User: How can a binder grip a patch where greasy side chains lie among positively charged ones? My target is the bacterial mRNA interferase RelE, and my binder is a nanobody.

Target: MSWDVKYLPEALEDLRKQDGSQKILIRKAIQKVCKNPLPENEGGYGKLLGNKNSTNLSGFLKIKLRGAGLRIVYQLIRHNDNMLIVVIGAREDDEVYEAAQKRITKHDL

Starting binder: QVQLVESGGGLVQAGGSLRLSCAASGSISDDYEVGWYRQAPGKQRELVATIALDIIFNYADSVKGRFTISRDNAKNTVYLQMNSLKPEDTAVYYCRHKSVLVGSNPEYWGQGTQVTVSS

Folding the sequences together gives this model.
Amino acid sequence: MSWDVKYLPEALEDLRKQDGSQKILIRKAIQKVCKNPLPENEGGYGKLLGNKNSTNLSGFLKIKLRGAGLRIVYQLIRHNDNMLIVVIGAREDDEVYEAAQKRITKHDL
Amino acid sequence: QVQLVESGGGLVQAGGSLRLSCAASGSISDDYEVGWYRQAPGKQRELVATIALDIIFNYADSVKGRFTISRDNAKNTVYLQMNSLKPEDTAVYYCRHKSVLVGSNPEYWGQGTQVTVSS
């Protein structure tokens, strides 16, 4: 059973800004992961995040997009099987994780 | 308010094709997931195919390679092209529009259109 994929408004904008080849890679990744977005230690595709430097991302997960240099940060909403996309962004200089922290705080996630 | 009207169902022989349409009345932003679900007698409604954001496609394993979902935003219409139909595809097919934004979760369903595939 696939999980419903939901987006923060900012995450929709992240997606819309990507070029066509990157959109294809993002599409394939979300399509695969939404079939089992649980953490890897629970048998899913999600890689757990934690605290690092100035960010606290415990309880959030990521998808690595090989070849695109992109990361997708998401949260599971387990009670209704939703996969909430928080950020789609470049890995460079940890900007994606800083954006995730900012949005988590803004939206009280 | 959005109303969804399905059309294009009918009786077809196995191996045949049908094209379902789902026309939406009212304005729909492109932040909706649109899709098709089906329900055979005595079974639960199941996902057939969806499009989110015009780039995220999802198909049930049983229809992959045979069915294609598409969207014409200018006509506010979603299509399901069904090829190589099998008796197992017999069901009422429903169109669904659902917001992909977190928080509000408006969801719209059509009345359904019957597809019957004979041997």

Advisor: It has to cover nonpolar surface without burying charges unpartnered. Every structure and outcome here is a prediction, not a measurement. Numbering runs sequentially along each chain, with no antibody scheme. Substituted positions belong to the binder, and the residues they touch to the target.

User: The first round changes A to L at position 52, I to F at 56, F to T at 57 and P to A at 106. Beforehand, I56 rests on R27, F57 has a backbone hydrogen bond with Q31, and the others lack steady contacts. Is binding enhanced?

Advisor: Yes, predicted binding is enhanced, and these substitutions carry forward. F56 reaches L15, K23 and R27, T57 makes a backbone bond with R27, L52 grazes the target, and A106 stays clear. Broader nonpolar coverage may help, but no substitution is isolated.

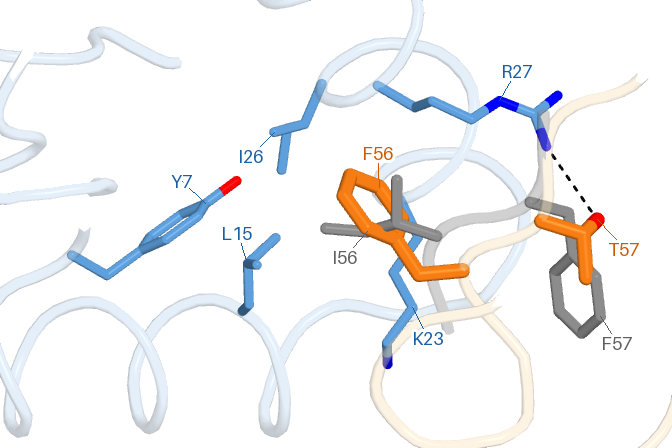
I to F at position 56 and F to T at 57 near target L15, K23 and R27, with the old binder overlaid on the new pose, old side chains gray, new ones orange and target residues blue. Only one of the repeated predictions is pictured each time, with dashes for its possible hydrogen bonds; the text follows the consensus of the predictions, so the two can differ.

User: Binder N58 now touches and hydrogen-bonds to Q31. Does N to K at position 58 leave binding intact?

Advisor: Yes, and it improves predicted binding, so it stays. K58 only brushes Q31, but binder I55 gains contact with I24 and a backbone bond with R27, and T57 gains one with Q31. The benefit may come from these neighbors settling.

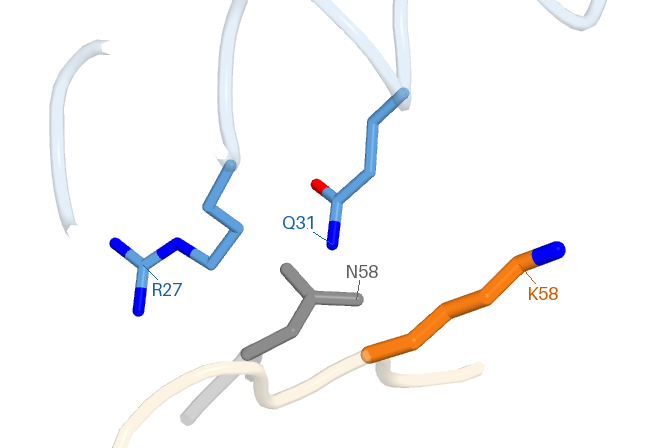
N to K at position 58, beside target R27 and Q31.

User: Take F to D at position 56, L to Q at 101 and V to I at 102. F56 covers L15, K23, I26 and R27; L101 touches P9; V102 lies against Y7, L8 and L84. Where does this variant stand?

Advisor: Behind the best design so far, by prediction. D56 has no steady contact and Q101 only faint ones, while I102 keeps valine's partners. Making nonpolar contact residues polar probably costs packing.

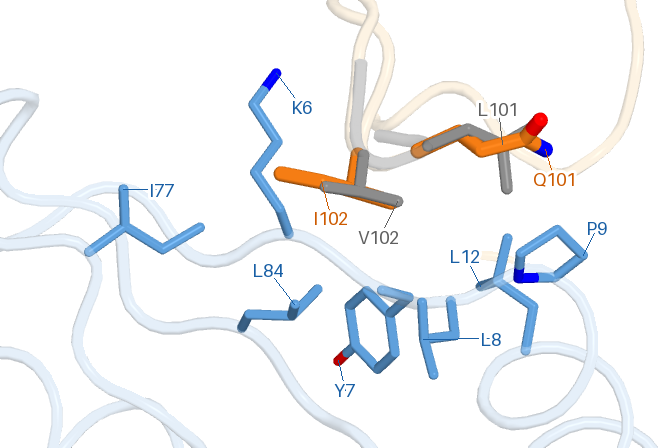
V to I at position 102 and L to Q at 101, near target Y7, L8, P9 and L84.

User: Next come D to S at position 31, S to G at 99, V to T at 100 and L to Y at 101. D31 grazes L12 and R16, S99 has a backbone bond with K6, V100 contacts Y7 and L12, and L101 meets P9. Is this an improvement?

Advisor: No, a large predicted regression. T100 keeps the backbone pairing with Y7 but loses valine's packing, although Y101 adds L12. A hydroxyl may suit that greasy spot poorly, and glycine may loosen the loop.

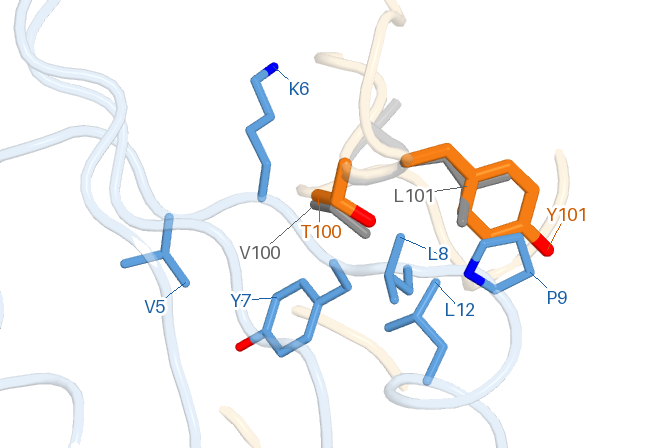
L to Y at position 101 and V to T at 100, near target Y7, P9 and L12.

User: Consider F to W at position 56, T to I at 57, K to R at 98 and L to V at 101. F56 covers the patch around L15, T57 bonds with R27 and Q31, K98 sits near like-charged K6, and L101 touches P9. Is binding enhanced?

Advisor: No, modelled binding is diminished. W56 trades K23 for I30, and binder I55 loses I24, though R98 gains a salt bridge with D4. The larger ring may displace its loop.

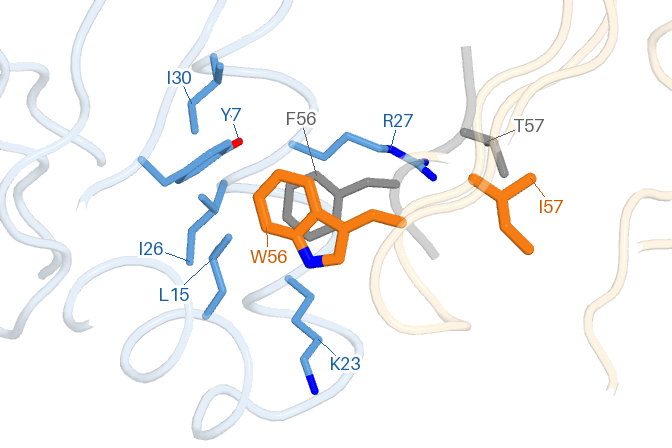
F to W at position 56 and T to I at 57, near target L15, R27 and I30.

User: Do L to W at position 52, F to Y at 56 and L to F at 101 leave binding intact? The old residues touch Y7, the L15 patch and P9, respectively.

Advisor: No, they severely impair predicted binding. W52 and F101 reach L12, and Y56 bonds to K23's backbone, but binder L53 loses R16 and I55 loses I24 and R27. The added bulk may unseat these neighbors.

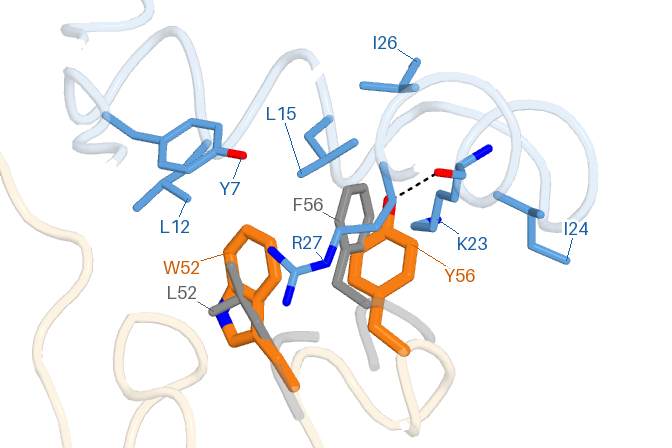
F to Y at position 56 and L to W at 52, near target Y7, L15 and K23.

User: Where do V to P at position 34, D to E at 54 and F to A at 56 leave us? Only F56 has steady contacts, with L15, K23, I26 and R27.

Advisor: Ahead in the predictions, making this the best design so far. A56 touches R27 and makes a backbone bond with it, while P34 and E54 have no steady partners. Binder E33 gains a salt bridge, and T50 a hydrogen bond, with R27. Removing the ring may let them reach the arginine, though the other substitutions could contribute.

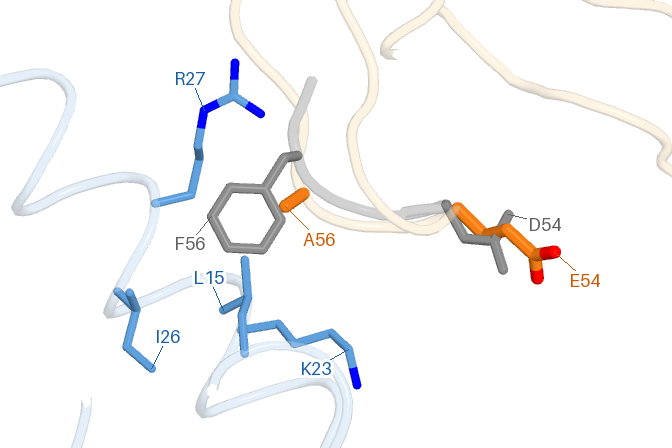
F to A at position 56 and D to E at 54, near target K23 and R27.

User: Binder V102 pairs backbones with Y7 and nestles against Y7, L8 and L84. Is V to I at position 102 alone an improvement?

Advisor: No, computed binding is neither better nor worse, so valine stays. I102 keeps those contacts and adds K6, suggesting room for an extra carbon but little reward.

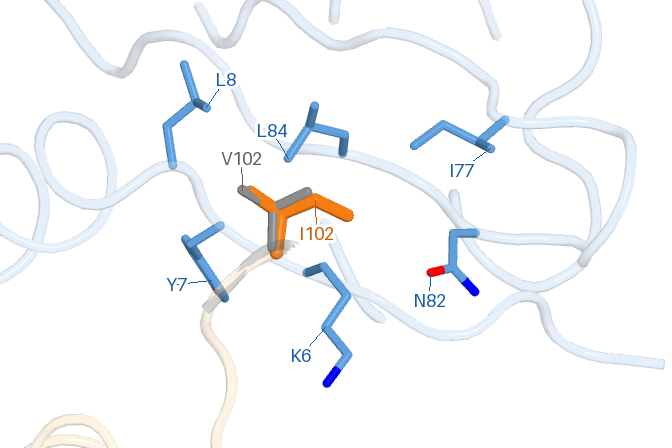
V to I at position 102, among target K6, Y7, L8 and L84.

User: Now take L to I at position 53, T to Q at 57, S to Q at 99 and V to F at 102. L53 contacts L15, R16 and K23; the others make backbone bonds with Q31, K6 and Y7, respectively. Is binding enhanced?

Advisor: No, it is predicted to fall sharply. I53 touches only L12, Q57 skims Q31, and F102 reaches I77 and L109 but stops packing against Y7. Target R27 loses binder E33 and T50. The altered shapes may misalign both loops.

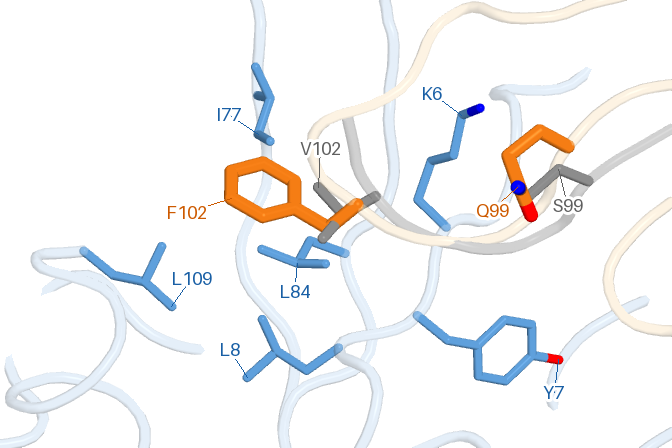
V to F at position 102 and S to Q at 99, near target K6, Y7, I77 and L109.

User: Does binding survive D to Y at position 30, V to G at 102 and S to T at 104? D30 forms a salt bridge with R16, V102 contacts Y7, L8 and L84, and S104 has a backbone bond with K6.

Advisor: No, predicted binding is greatly impaired. No reliable pose emerges, so new contacts are unknown. Losing both a charge pair and valine's packing is a plausible cause.

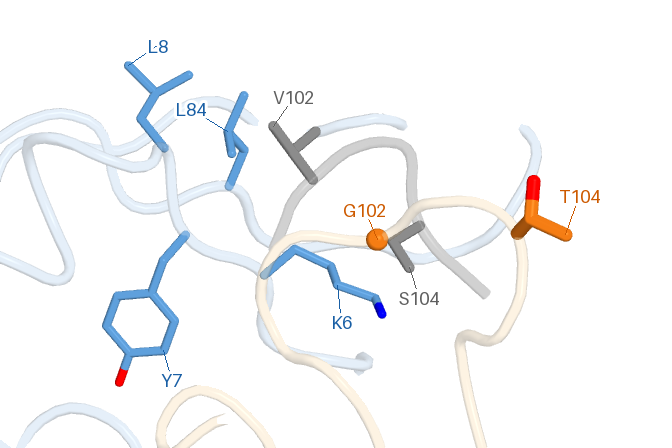
V to G at position 102 and S to T at 104, overlaid on the earlier pose near target K6, Y7 and L84.

User: Where does a variant with T to W at position 50, A to L at 56, K to R at 58 and S to V at 104 stand? T50 and A56 engage R27, K58 touches Q31, and S104 bonds with K6.

Advisor: Behind the best design so far, as modelled. W50 merely grazes Q31, L56 adds L15 and K23, and the other two keep their partners. Losing threonine's hydrogen bond to R27 may be responsible.

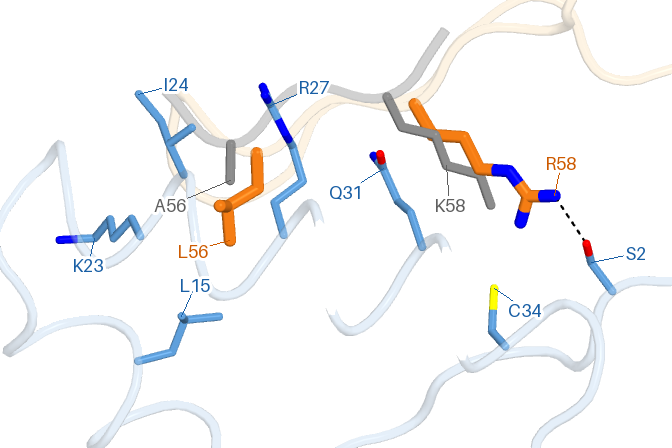
A to L at position 56 and K to R at 58, near target L15, R27 and Q31.

User: Are L to T at position 52, L to F at 53, K to M at 98 and V to A at 100 an improvement? L52 touches Y7 and R27; L53 touches L15, R16 and K23; K98 neighbors K6; V100 contacts Y7 and L12.

Advisor: No, a large computed regression. The pose shifts, T52 and A100 lose their packing, F53 meets Y7 and L15, and target R27 loses binder E33 and T50. The smaller side chains probably leave the surface around target Y7 underfilled.

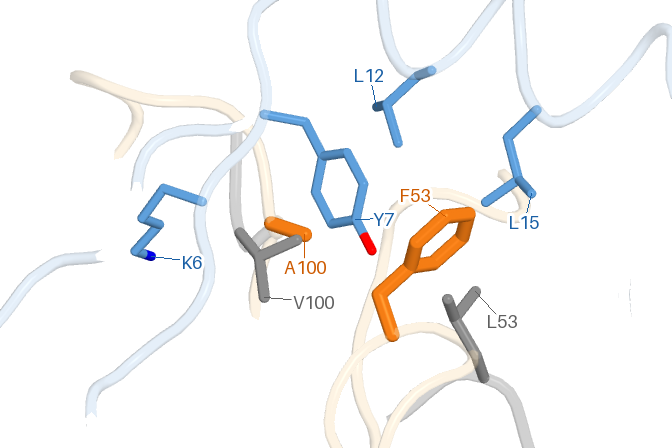
L to F at position 53 and V to A at 100, near target Y7, L12 and L15, with the old binder overlaid on the new pose.

User: This round changes D to E at position 31, E to Q at 33, L to M at 101 and S to Y at 104. D31 grazes L12 and R16, E33 pairs with R27, L101 touches P9, and S104 bonds with K6. Is binding enhanced?

Advisor: No, expected binding is greatly diminished, and the pose is too uncertain to read contacts from. Neutralizing binder E33 could matter, as could tyrosine's bulk.

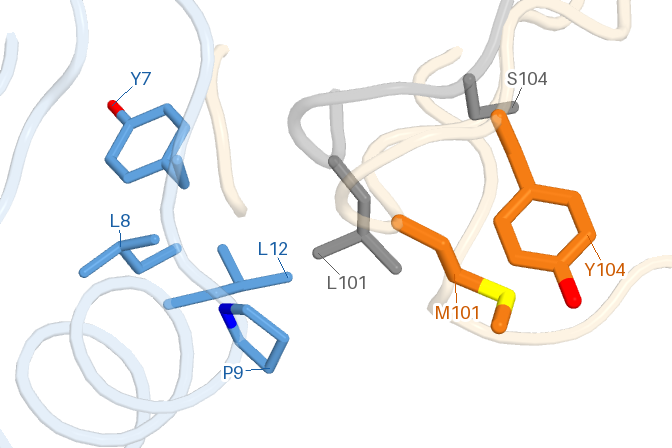
L to M at position 101 and S to Y at 104, overlaid on the earlier pose near target Y7, P9 and L12.

User: Binder A106 has no steady contact. Does A to E at position 106 leave binding intact?

Advisor: Yes, predicted binding is essentially untouched, and alanine stays. E106 also finds no partner, presumably lying outside the interface.

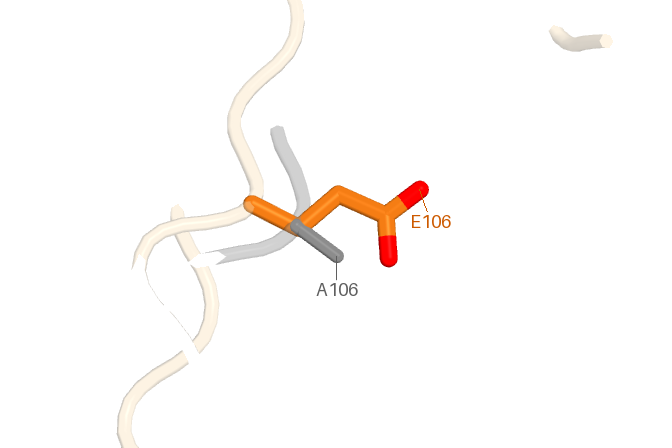
A to E at position 106, with no target residue near enough to draw.

User: Where do D to W at position 30, A to S at 56, S to N at 99 and V to F at 102 place the design? The old residues engage R16, R27, K6 and the surface around Y7, respectively.

Advisor: Far behind, by prediction. W30 lies against L12 and R16 without a salt bridge, S56 scarcely reaches R27, N99 keeps its backbone bond, and F102 again stops packing against Y7. Poorer engagement of both target arginines may contribute.

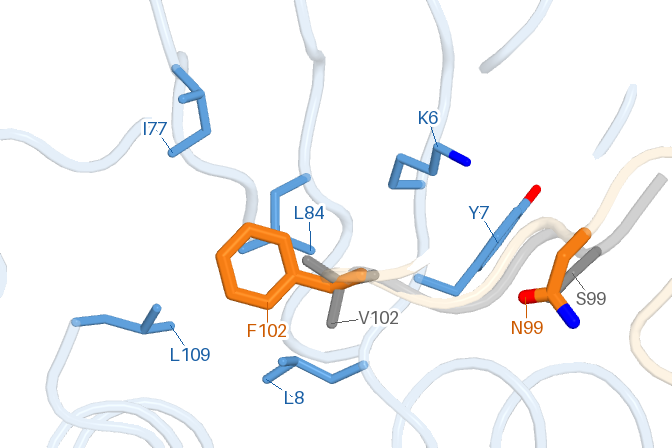
V to F at position 102 and S to N at 99, near target K6, Y7, L84 and L109.

User: Binder A56 touches R27 and shares a backbone bond with it. Is A to L at position 56 alone an improvement?

Advisor: No, predicted binding is about level, so alanine stays. L56 adds L15, K23 and I24, but binder L52, L53 and I55 each give up a contact, perhaps cancelling the gain. This suggests leucine alone does not explain the earlier setback that includes it.

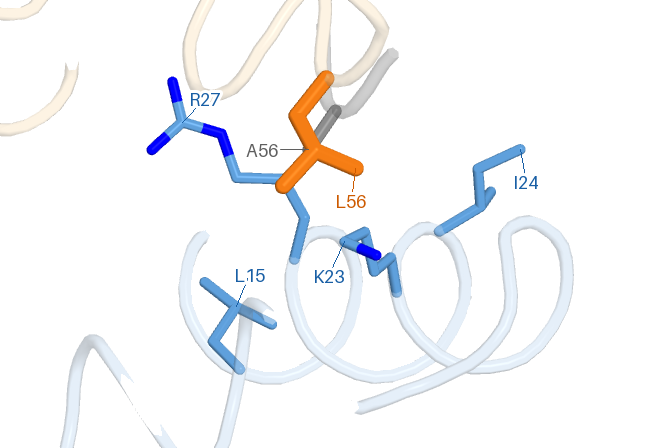
A to L at position 56, near target L15, K23, I24 and R27.

User: Which design is best overall, and what does this target want?

Advisor: The design from round seven, which also carries the substitutions of rounds one and two, is predicted to bind far better than the start, with a confidently modelled interface.

Final binder: QVQLVESGGGLVQAGGSLRLSCAASGSISDDYEPGWYRQAPGKQRELVATILLEIATKYADSVKGRFTISRDNAKNTVYLQMNSLKPEDTAVYYCRHKSVLVGSNAEYWGQGTQVTVSS

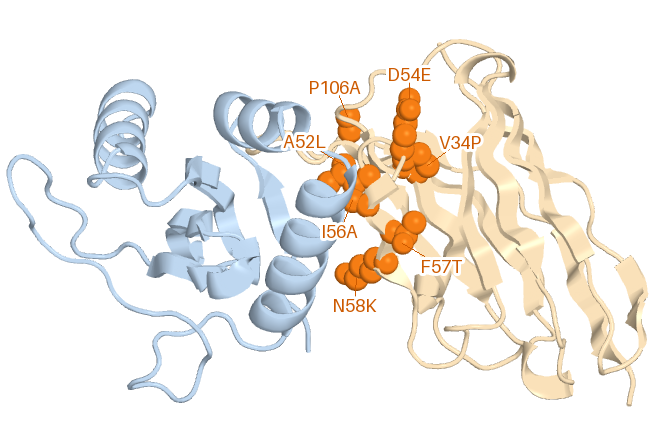
The final complex, with the target pale blue, the binder pale orange and side chains differing from the start as orange spheres.

The predictions favor moderately sized aliphatic side chains on the target's nonpolar surface. Binder V100 and V102 pair backbones with target Y7 and pack around it, with isoleucine tolerated at 102. Binder L101 covers target P9, while L52, L53 and I55 cover target Y7, L15 and I24.

They also favor polar partners for the target's arginines: binder D30 for R16, and E33 and T50 for R27, with alanine sufficient at neighboring position 56. Backbone bonds link binder T57 to target Q31, and S99 and S104 to target K6. Lysine is preferred to asparagine at binder position 58.

Designs fare worse in the predictions with aromatics at binder positions 50, 52, 53 or 102, smaller or polar residues at 100, glycine at 102, or no acid at 30 or 33. Those substitutions all come in groups, so each is a caution rather than an isolated cause.